# An antibody Fv at the surface of ribosomal protein uL23

The target, bacterial large ribosomal subunit protein uL23: MEAHDIIIRPIITEKTMDGNTQKKYTFEVAKEATKIDVKRAVEAAFGVKVSKVNTLHVRGRLRRQGRYQGYTRSWKKAVVTLTEESRTIEFFESMV

The starting antibody Fv, numbered sequentially along each chain: VH: QVQLQQSGPELEKPGASVKISCKASGYTYTFNVFNWVKQSHGKSLEWIGLIIDYNDKTSYNQKFRGKATLTVDKSSSTAYMDLLSLTSEDSAVYFCARTNYPNPTFDYWGSGTPVTVSS VL: DIELTQSPAIMSASPGEKVTMTCSASSSVKYIHWYQQKSGTSPKRWIYDTSKLASGVPGRFSGSGSGNSYSLTISSVEAEDDATYYCQQFSNAIWTFGSGTKVEIK

In silico complex, binder last:
């Protein structure tokens, strides 16, 4: 399973990037990806060293369209923590 | 084989606006960060700004705020730059390029779009 | 904003000569990247992270430096090295290019 199949997108918001002073980055990842899959993919895609991966399930948002009401798709979030010696992903830190 | 395919040359009158495009194709990242760079004839490169295709976030060189507006269509992998209120100083070749990680450099460049503003 | 000053603006060299060009930053930076541009073409990434060669770049090229002062060296120039070389840095969400050094091979 290739890195591009595992890492779907970075999540760059003021809230998620506050963790970057602690070398943490947030991504949407494939639902079937394990923590080990995510670690390998992030290290390969961004040239960093990962110490920890935390994953969680995110329920889709409630959406109203006329009389219809339903949830958008659910997805998997991964919070990736880099080692102390790793370089940061400087670009993401600058985009808040 | 990543390619950034830019729209063709533009000839415009002072005061007009122009919109140029840059389409990413081939093997790409799961998302792209498009950059635009100006090169006037015989002069150095100037970074204009960037746009992120999955969330439309932008960053601009202050010099180009009010001059350039960046947009992107993720479904077609195409970035756009609008240049407003053209003057002869806007005559240049405009390149698009993409950012790579974690070392934020431009690993792929388009061939450039010449824009000529006649007097 | 950080300014990058390249020197010299233009230089001439004969094949086999060693050439060195400099890139000076107005404030300390972590990395300098270099791009090669031949007349009528797009720039190409040449050296990144100060000293790492991009794929396909001949081993005669090297980059060095730290803080405010960086250089690109060609140990023995060849005719194909006739180009303009630009340095670049990234800080505070802004990319900056140097003014370029044009190398003319006699």
């Amino acid at each position: 399973m290739e890195a591009h199949d595992i890492i779907i997108r970075p999540i760059i918001t003021e809230k998620t990037m506050d963790g970057n002073t602690q070398k943490k980055y947030t991504f949407e990842v494939a639902k079937e990806a394990t923590k080990i899959d995510v670690k390998r993919a992030v290290e390969a895609a961004f040239g960093v060293k990962v110490s920890k991966v935390n994953t969680l399930h995110v329920r889709g948002r409630l959406r109203r369209q006329g009389r219809y009401q339903g949830y958008t798709r659910s997805w998997k979030k991964a919070v990736v923590t880099l080692t102390e010696e790793s370089r940061t992903i400087e670009f993401f830190e600058s985009m808040v | 084989q990543v390619q950034l395919q830019q729209s063709g040359p533009e000839l415009e009158k002072p005061g007009a606006s122009v919109k140029i495009s840059c389409k990413a194709s081939g093997y790409t990242y799961t998302f792209n960060v498009f950059n635009w760079v100006k090169q006037s004839h015989g002069k150095s490169l100037e970074w204009i700004g960037l746009i992120i295709d999955y969330n439309d976030k932008t960053s601009y060189n202050q010099k180009f705020r009010g001059k350039a507006t960046l947009t992107v269509d993720k479904s077609s992998s195409t970035a756009y730059m609008d240049l407003l209120s053209l003057t002869s100083e806007d005559s240049a070749v405009y390149f698009c390029a993409r950012t790579n990680y974690p070392n934020p450099t431009f690993d792929y460049w388009g061939s450039g779009t010449p824009v000529t503003v006649s007097s | 904003d950080i300014e990058l000053t390249q020197s010299p603006a233009i230089m001439s060299a004969s094949p086999g000569e060693k050439v060195t060009m400099t890139c000076s930053a107005s404030s300390s930076v972590k990395y300098i990247h270099w791009y090669q541009q031949k007349s009528g073409t797009s720039p190409k990434r040449w050296i990144y992270d100060t000293s790492k060669l991009a794929s396909g770049v001949p081993g005669r090229f090297s980059g060095s430096g730290s803080g405010n002062s960086y250089s690109l060296t060609i140990s023995s120039v060849e005719a194909e090295d006739d180009a303009t070389y630009y340095c670049q840095q990234f800080s505070n969400a802004i990319w900056t290019f140097g003014s370029g050094t044009k190398v003319e091979i006699k």

The site on uL23 combined a helical, hydrophobic patch (Phe46, Phe91, Phe92 and Met95), the charged Arg87 and Glu90 beside it, and a stretch from His4 to Ile12. All structures and binding effects described here were computed, not measured. Each candidate was made from, and compared with, the best design so far, called the reference. Residues without a heavy-chain or light-chain label belong to the target.

## The light chain and Arg87

The first candidate had leucine in place of heavy-chain Tyr29, alanine in place of heavy-chain Thr99 and tyrosine in place of light-chain Asp49. The tyrosine had made no steady contact, the threonine had grazed Phe91, and the aspartate had formed a salt bridge with Arg87. Predicted binding was greatly reduced, and no reliable complex emerged. Losing the charge pair was a plausible cause, though the changes were not separated.

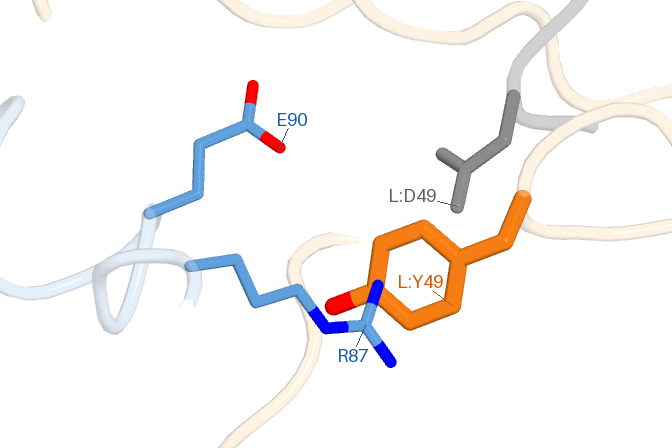
Tyrosine in place of light-chain Asp49 near Arg87 and Glu90, with the old side chain gray, the new one orange and target residues blue. Throughout, dashed lines are the polar contacts of just the one model drawn; the description keeps to bonds found in a majority of the models.

Next came glycine in place of light-chain Tyr31, which had lain against Arg87 and hydrogen-bonded to it. Computed binding fell sharply, and the Fv could not be placed with confidence. Glycine offers neither ring nor hydroxyl, so the arginine probably lost an important partner.

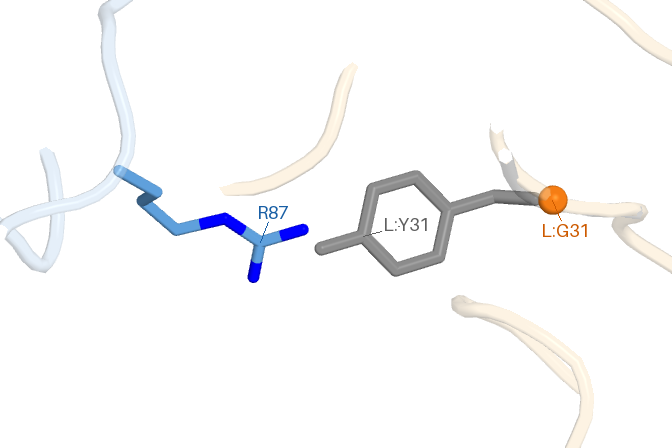
Glycine in place of light-chain Tyr31, laid onto the reference pose beside Arg87.

## The heavy-chain loops around Phe91 and Pro10

One candidate combined glutamine in place of heavy-chain Asn32, threonine in place of heavy-chain Val33 and asparagine in place of heavy-chain Pro104. The first had no steady partner, the valine rested on Phe91, and the proline only brushed that ring. Predicted binding improved, and this became the reference.

The threonine kept the Phe91 contact, the asparagine skimmed Glu90 and Phe91, and the glutamine stayed out of contact. Elsewhere, heavy-chain Phe31 reached Phe46 and heavy-chain Pro102 traded packing against Arg87 for Ala45. The benefit may have come from a resettling of the loops.

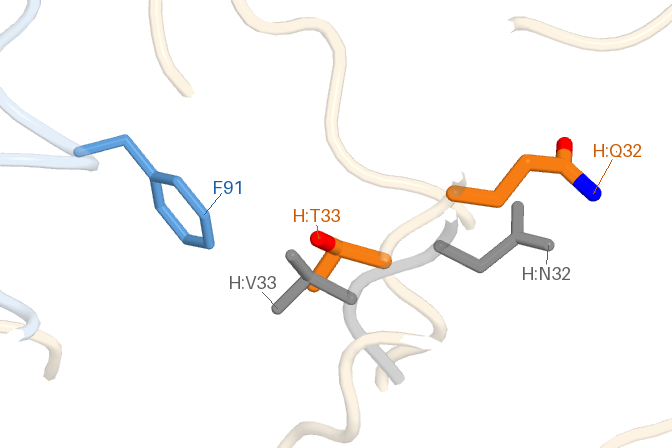
Threonine in place of heavy-chain Val33 and glutamine in place of heavy-chain Asn32, with Phe91.

Another carried leucine in place of heavy-chain Tyr54, tryptophan in place of heavy-chain Tyr101 and leucine in place of heavy-chain Asn104. Heavy-chain Tyr54 had covered Arg9 and Pro10 and hydrogen-bonded to the Pro10 backbone. The other tyrosine had met Phe46 and Phe91, while the asparagine lay at the margin. The predicted effect was strongly negative, with no dependable pose. A lost hydrogen bond or crowding by the larger indole could each have contributed.

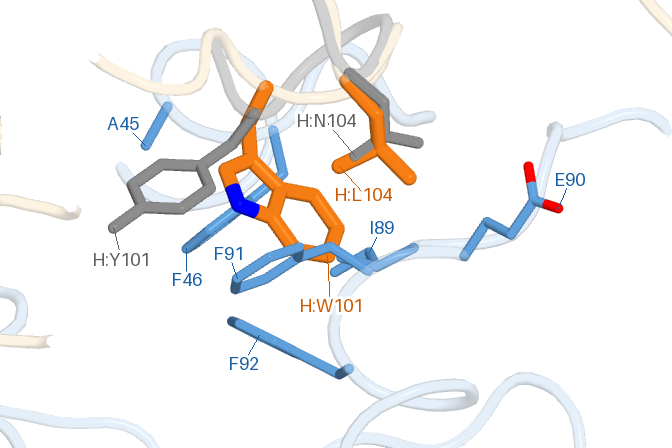
Tryptophan in place of heavy-chain Tyr101 and leucine in place of heavy-chain Asn104, laid onto the reference pose near Phe46, Glu90 and Phe91.

The next had methionine in place of heavy-chain Phe31, isoleucine in place of heavy-chain Tyr54 and valine in place of heavy-chain Lys57. The phenylalanine had spanned Arg9, Pro10, Phe46 and Phe92, the tyrosine had held Arg9 and Pro10, and the lysine had hydrogen-bonded to the Met95 backbone. This was a much poorer predicted binder. Methionine retained Pro10 and Phe92, isoleucine only Pro10, and valine no steady partner. The aliphatic replacements apparently covered less surface, and the hydrogen bonds were gone.

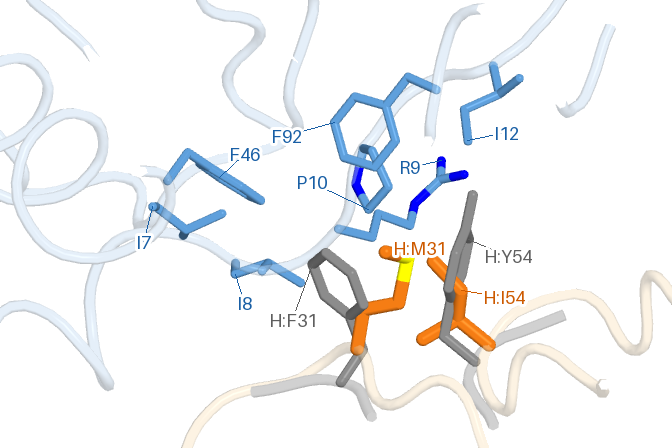
Methionine in place of heavy-chain Phe31 and isoleucine in place of heavy-chain Tyr54, with Arg9, Pro10, Phe46 and Phe92.

Glycine was then put in place of heavy-chain Asp56, which had no steady contact with the target. Predicted binding was essentially unchanged, and the reference was kept. The glycine made no contact either, consistent with a position outside the interface.

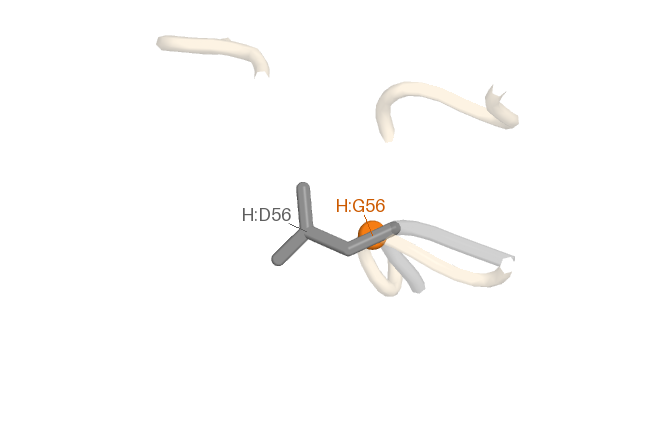
Glycine in place of heavy-chain Asp56, with no target residue close enough to draw.

A further candidate had valine in place of heavy-chain Thr30, glycine in place of heavy-chain Tyr101 and glutamate in place of light-chain Trp95. The threonine had hydrogen-bonded to the backbone of His4 and Ile7, the tyrosine had touched Phe46 and Phe91, and the tryptophan had leaned on Phe91. Computed binding went down steeply, leaving no trustworthy arrangement. Valine lacks threonine's hydroxyl, and Phe91 was offered a charge where aromatic rings had been. Either could have mattered.

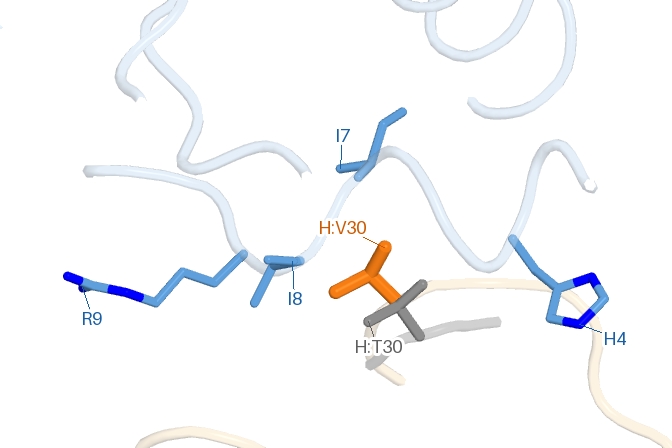
Valine in place of heavy-chain Thr30, laid onto the reference pose near His4, Ile7 and Ile8.

Lysine in place of heavy-chain Leu50 altered another neighbour of Phe91. Predicted binding was much reduced. The lysine hydrogen-bonded to Ser94 but gave up Phe91, as did heavy-chain Thr33. A new polar bond seemed poor compensation for putting a charge beside a hydrophobic ring.

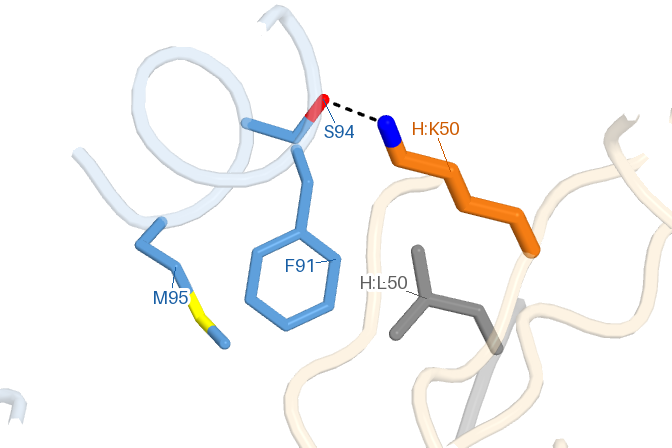
Lysine in place of heavy-chain Leu50, with Phe91, Ser94 and Met95.

Leucine in place of heavy-chain Thr99 changed a residue that had only grazed Phe91. The predicted effect was positive, and the change was carried forward. The leucine settled against the ring, although heavy-chain Phe31 lost Phe92 and light-chain Ala93 loosened from Ser94. A longer nonpolar side chain probably filled space that threonine had left open.

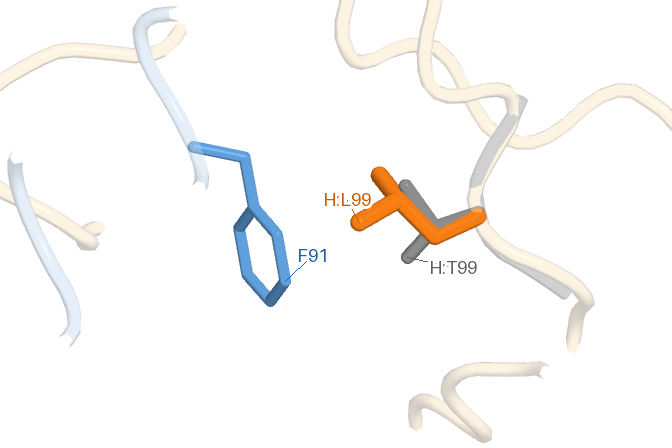
Leucine in place of heavy-chain Thr99, beside Phe91.

## The aromatic patch and its borders

Valine in place of heavy-chain Ile52 came with proline in place of heavy-chain Tyr101 and leucine in place of light-chain Ala93. The isoleucine had contacted Phe91 and Met95, the tyrosine Phe46, Phe91 and Phe92, and the alanine had just reached Ser94 and Met95. Computed binding dropped far below the reference, with no credible pose. Proline was a likely contributor, since it removes the aromatic ring and constrains the loop backbone.

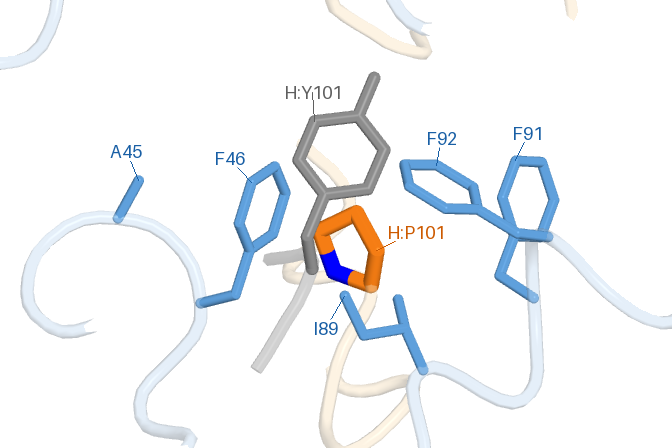
Proline in place of heavy-chain Tyr101, near Phe46, Phe91 and Phe92.

Lysine in place of heavy-chain Thr28 was joined by phenylalanine in place of light-chain Tyr31 and serine in place of light-chain Phe90. The old residues had, respectively, brushed His4, lain against Arg87 and met Glu90. The result was a far poorer predicted binder. The lysine still only brushed His4, the new phenylalanine contacted Glu90 instead of Arg87, and the serine scarcely reached Glu90. Weaker cover of this charged border may have been responsible, together with lost heavy-chain contacts to Phe46 and Phe91.

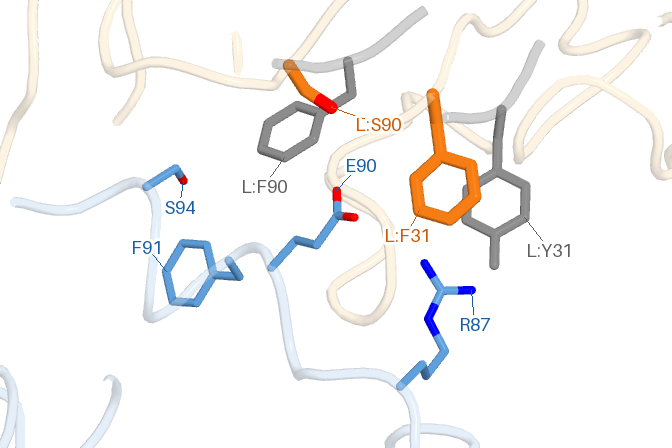
Serine in place of light-chain Phe90 and phenylalanine in place of light-chain Tyr31, with Arg87, Glu90 and Phe91.

The following candidate had tryptophan in place of heavy-chain Phe31, glutamate in place of heavy-chain Lys57 and glycine in place of heavy-chain Asn103. The phenylalanine had touched Arg9, Pro10 and Phe46, the lysine had bonded to the Met95 backbone, and the asparagine had skimmed Arg87. Predicted binding was greatly reduced. Tryptophan exchanged Phe46 for Phe92, glutamate lost the hydrogen bond, and glycine stayed marginal. The bulkier ring may have fitted less well, but its effect was not isolated.

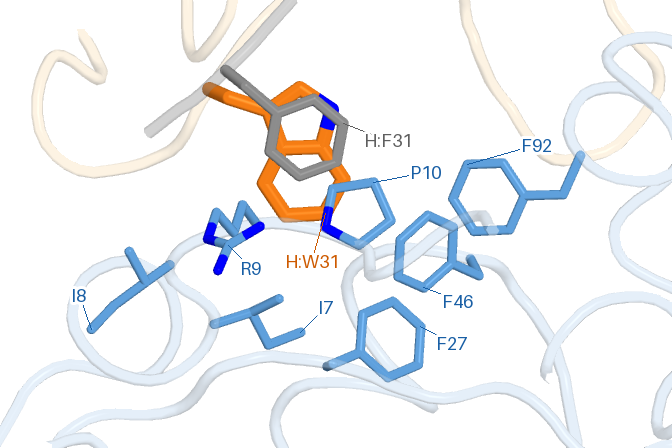
Tryptophan in place of heavy-chain Phe31, with Arg9, Pro10, Phe46 and Phe92.

Another had valine in place of both heavy-chain Thr33 and heavy-chain Ile52, with serine in place of heavy-chain Asn104. The threonine had touched Phe91, the isoleucine Phe91 and Met95, and the asparagine the fringes of Glu90 and Phe91. Computed binding stayed about level, so the reference stood. Heavy-chain Val33 kept Phe91 and the serine remained peripheral, while heavy-chain Val52 retained only a faint touch on Met95. The isoleucine's contacts therefore appeared dispensable.

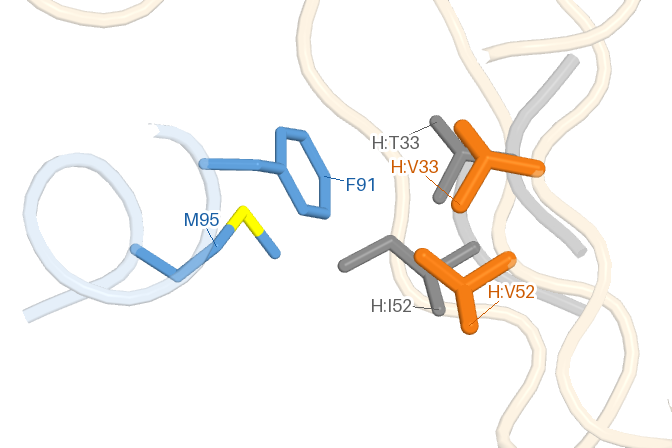
Valine in place of heavy-chain Ile52 and heavy-chain Thr33, with Phe91 and Met95.

Asparagine in place of heavy-chain Phe31 was tried alone, at the ring spanning Arg9, Pro10 and Phe46. The predicted effect was large and negative, and no pose was well supported. A small amide presumably could not cover this mostly nonpolar surface. With the methionine and tryptophan candidates, this suggested a preference for phenylalanine's particular size and shape.

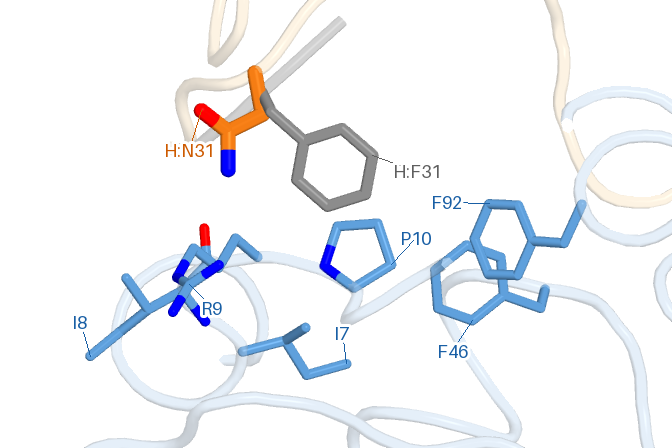
Asparagine in place of heavy-chain Phe31, laid onto the reference pose near Arg9, Pro10 and Phe46.

## The second and third heavy-chain loops

One candidate had proline in place of heavy-chain Ile52, glutamine in place of heavy-chain Asp53 and aspartate in place of heavy-chain Asn55. Only the isoleucine had steady partners, Phe91 and Met95. This was a better predicted binder and became the reference.

None of the new residues held a steady contact. Instead, heavy-chain Tyr54 reached Ile12, and heavy-chain Phe31 moved from Arg9 and Pro10 to Ile7 and Ala45, while heavy-chain Thr30 lost its bond to Ile7. The changes may have reshaped the loop and repositioned the aromatic rings, though none could be credited individually.

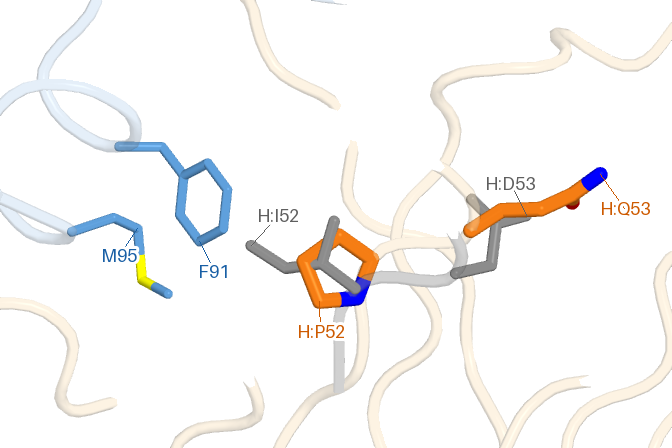
Proline in place of heavy-chain Ile52 and glutamine in place of heavy-chain Asp53, with Phe91 and Met95.

Tyrosine was next put in place of heavy-chain Leu99, which rested on Phe91. Predicted binding was reduced. The tyrosine kept that contact and heavy-chain Asn104 gained a hydrogen bond to Glu90, but heavy-chain Tyr54 lost Ile12. The space probably suited leucine, with threonine too short and tyrosine bulky enough to disturb the fit.

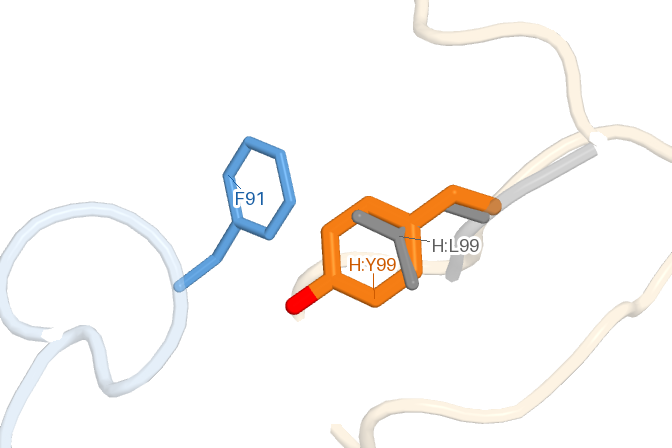
Tyrosine in place of heavy-chain Leu99, beside Phe91.

Serine in place of heavy-chain Thr33 was combined with phenylalanine in place of both heavy-chain Tyr101 and light-chain Tyr31. The threonine had by now only grazed Phe91, the heavy-chain tyrosine had met Phe46, Phe91 and Phe92, and the light-chain tyrosine had lain against Arg87. Computed binding went down markedly.

The Fv shifted, and heavy-chain Phe101 added Ile7, Pro10 and Phe27 to its partners. The serine and light-chain Phe31 had no steady contact, and heavy-chain Thr30 lost its bond to the Ile8 backbone. The missing hydroxyls may have helped set the orientation, and wider contact by one ring did not compensate.

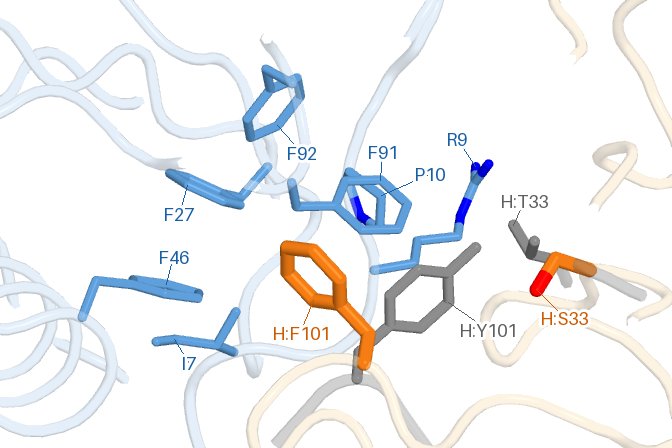
Phenylalanine in place of heavy-chain Tyr101 and serine in place of heavy-chain Thr33, with the old binder laid onto the new pose near Pro10, Phe46, Phe91 and Phe92.

## The whole interface

The best design was the reference that had acquired heavy-chain Pro52, Gln53 and Asp55, on top of heavy-chain Gln32, Thr33, Leu99 and Asn104. Its light chain was unchanged. Its predicted binding was far better than at the start, and its interface was modelled with confidence.

Its sequence: VH: QVQLQQSGPELEKPGASVKISCKASGYTYTFQTFNWVKQSHGKSLEWIGLIPQYDDKTSYNQKFRGKATLTVDKSSSTAYMDLLSLTSEDSAVYFCARLNYPNNTFDYWGSGTPVTVSS VL: DIELTQSPAIMSASPGEKVTMTCSASSSVKYIHWYQQKSGTSPKRWIYDTSKLASGVPGRFSGSGSGNSYSLTISSVEAEDDATYYCQQFSNAIWTFGSGTKVEIK

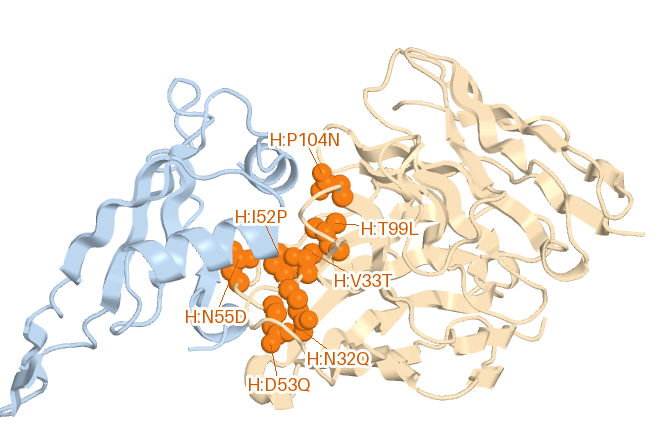
The final complex, with the target pale blue, the binder pale orange and side chains that differ from the start as orange spheres.

The predictions favored a nonpolar surround for Phe91, supplied by heavy-chain Leu50, Leu99 and Tyr101 and light-chain Trp95. They favored phenylalanine at heavy-chain position 31, against Ile7, Ala45 and Phe46. At the charged border, they favored light-chain Tyr31 and Asp49 beside Arg87, while light-chain Lys30 and Phe90 met Glu90. Heavy-chain Tyr54 covered Pro10 and Ile12, and heavy-chain Thr30 hydrogen-bonded to the Ile8 backbone.

Single changes gave the firmest evidence, for heavy-chain Phe31, Leu50 and Leu99 and light-chain Tyr31. Every replacement of heavy-chain Tyr54 or Tyr101 also lowered predicted binding, but always alongside other changes. The predictions argued against a charge beside Phe91, small replacements for the contacting aromatic rings, and a bulky ring at heavy-chain position 99. They left more freedom at peripheral loop positions, such as heavy-chain 52, 53, 55 and 56.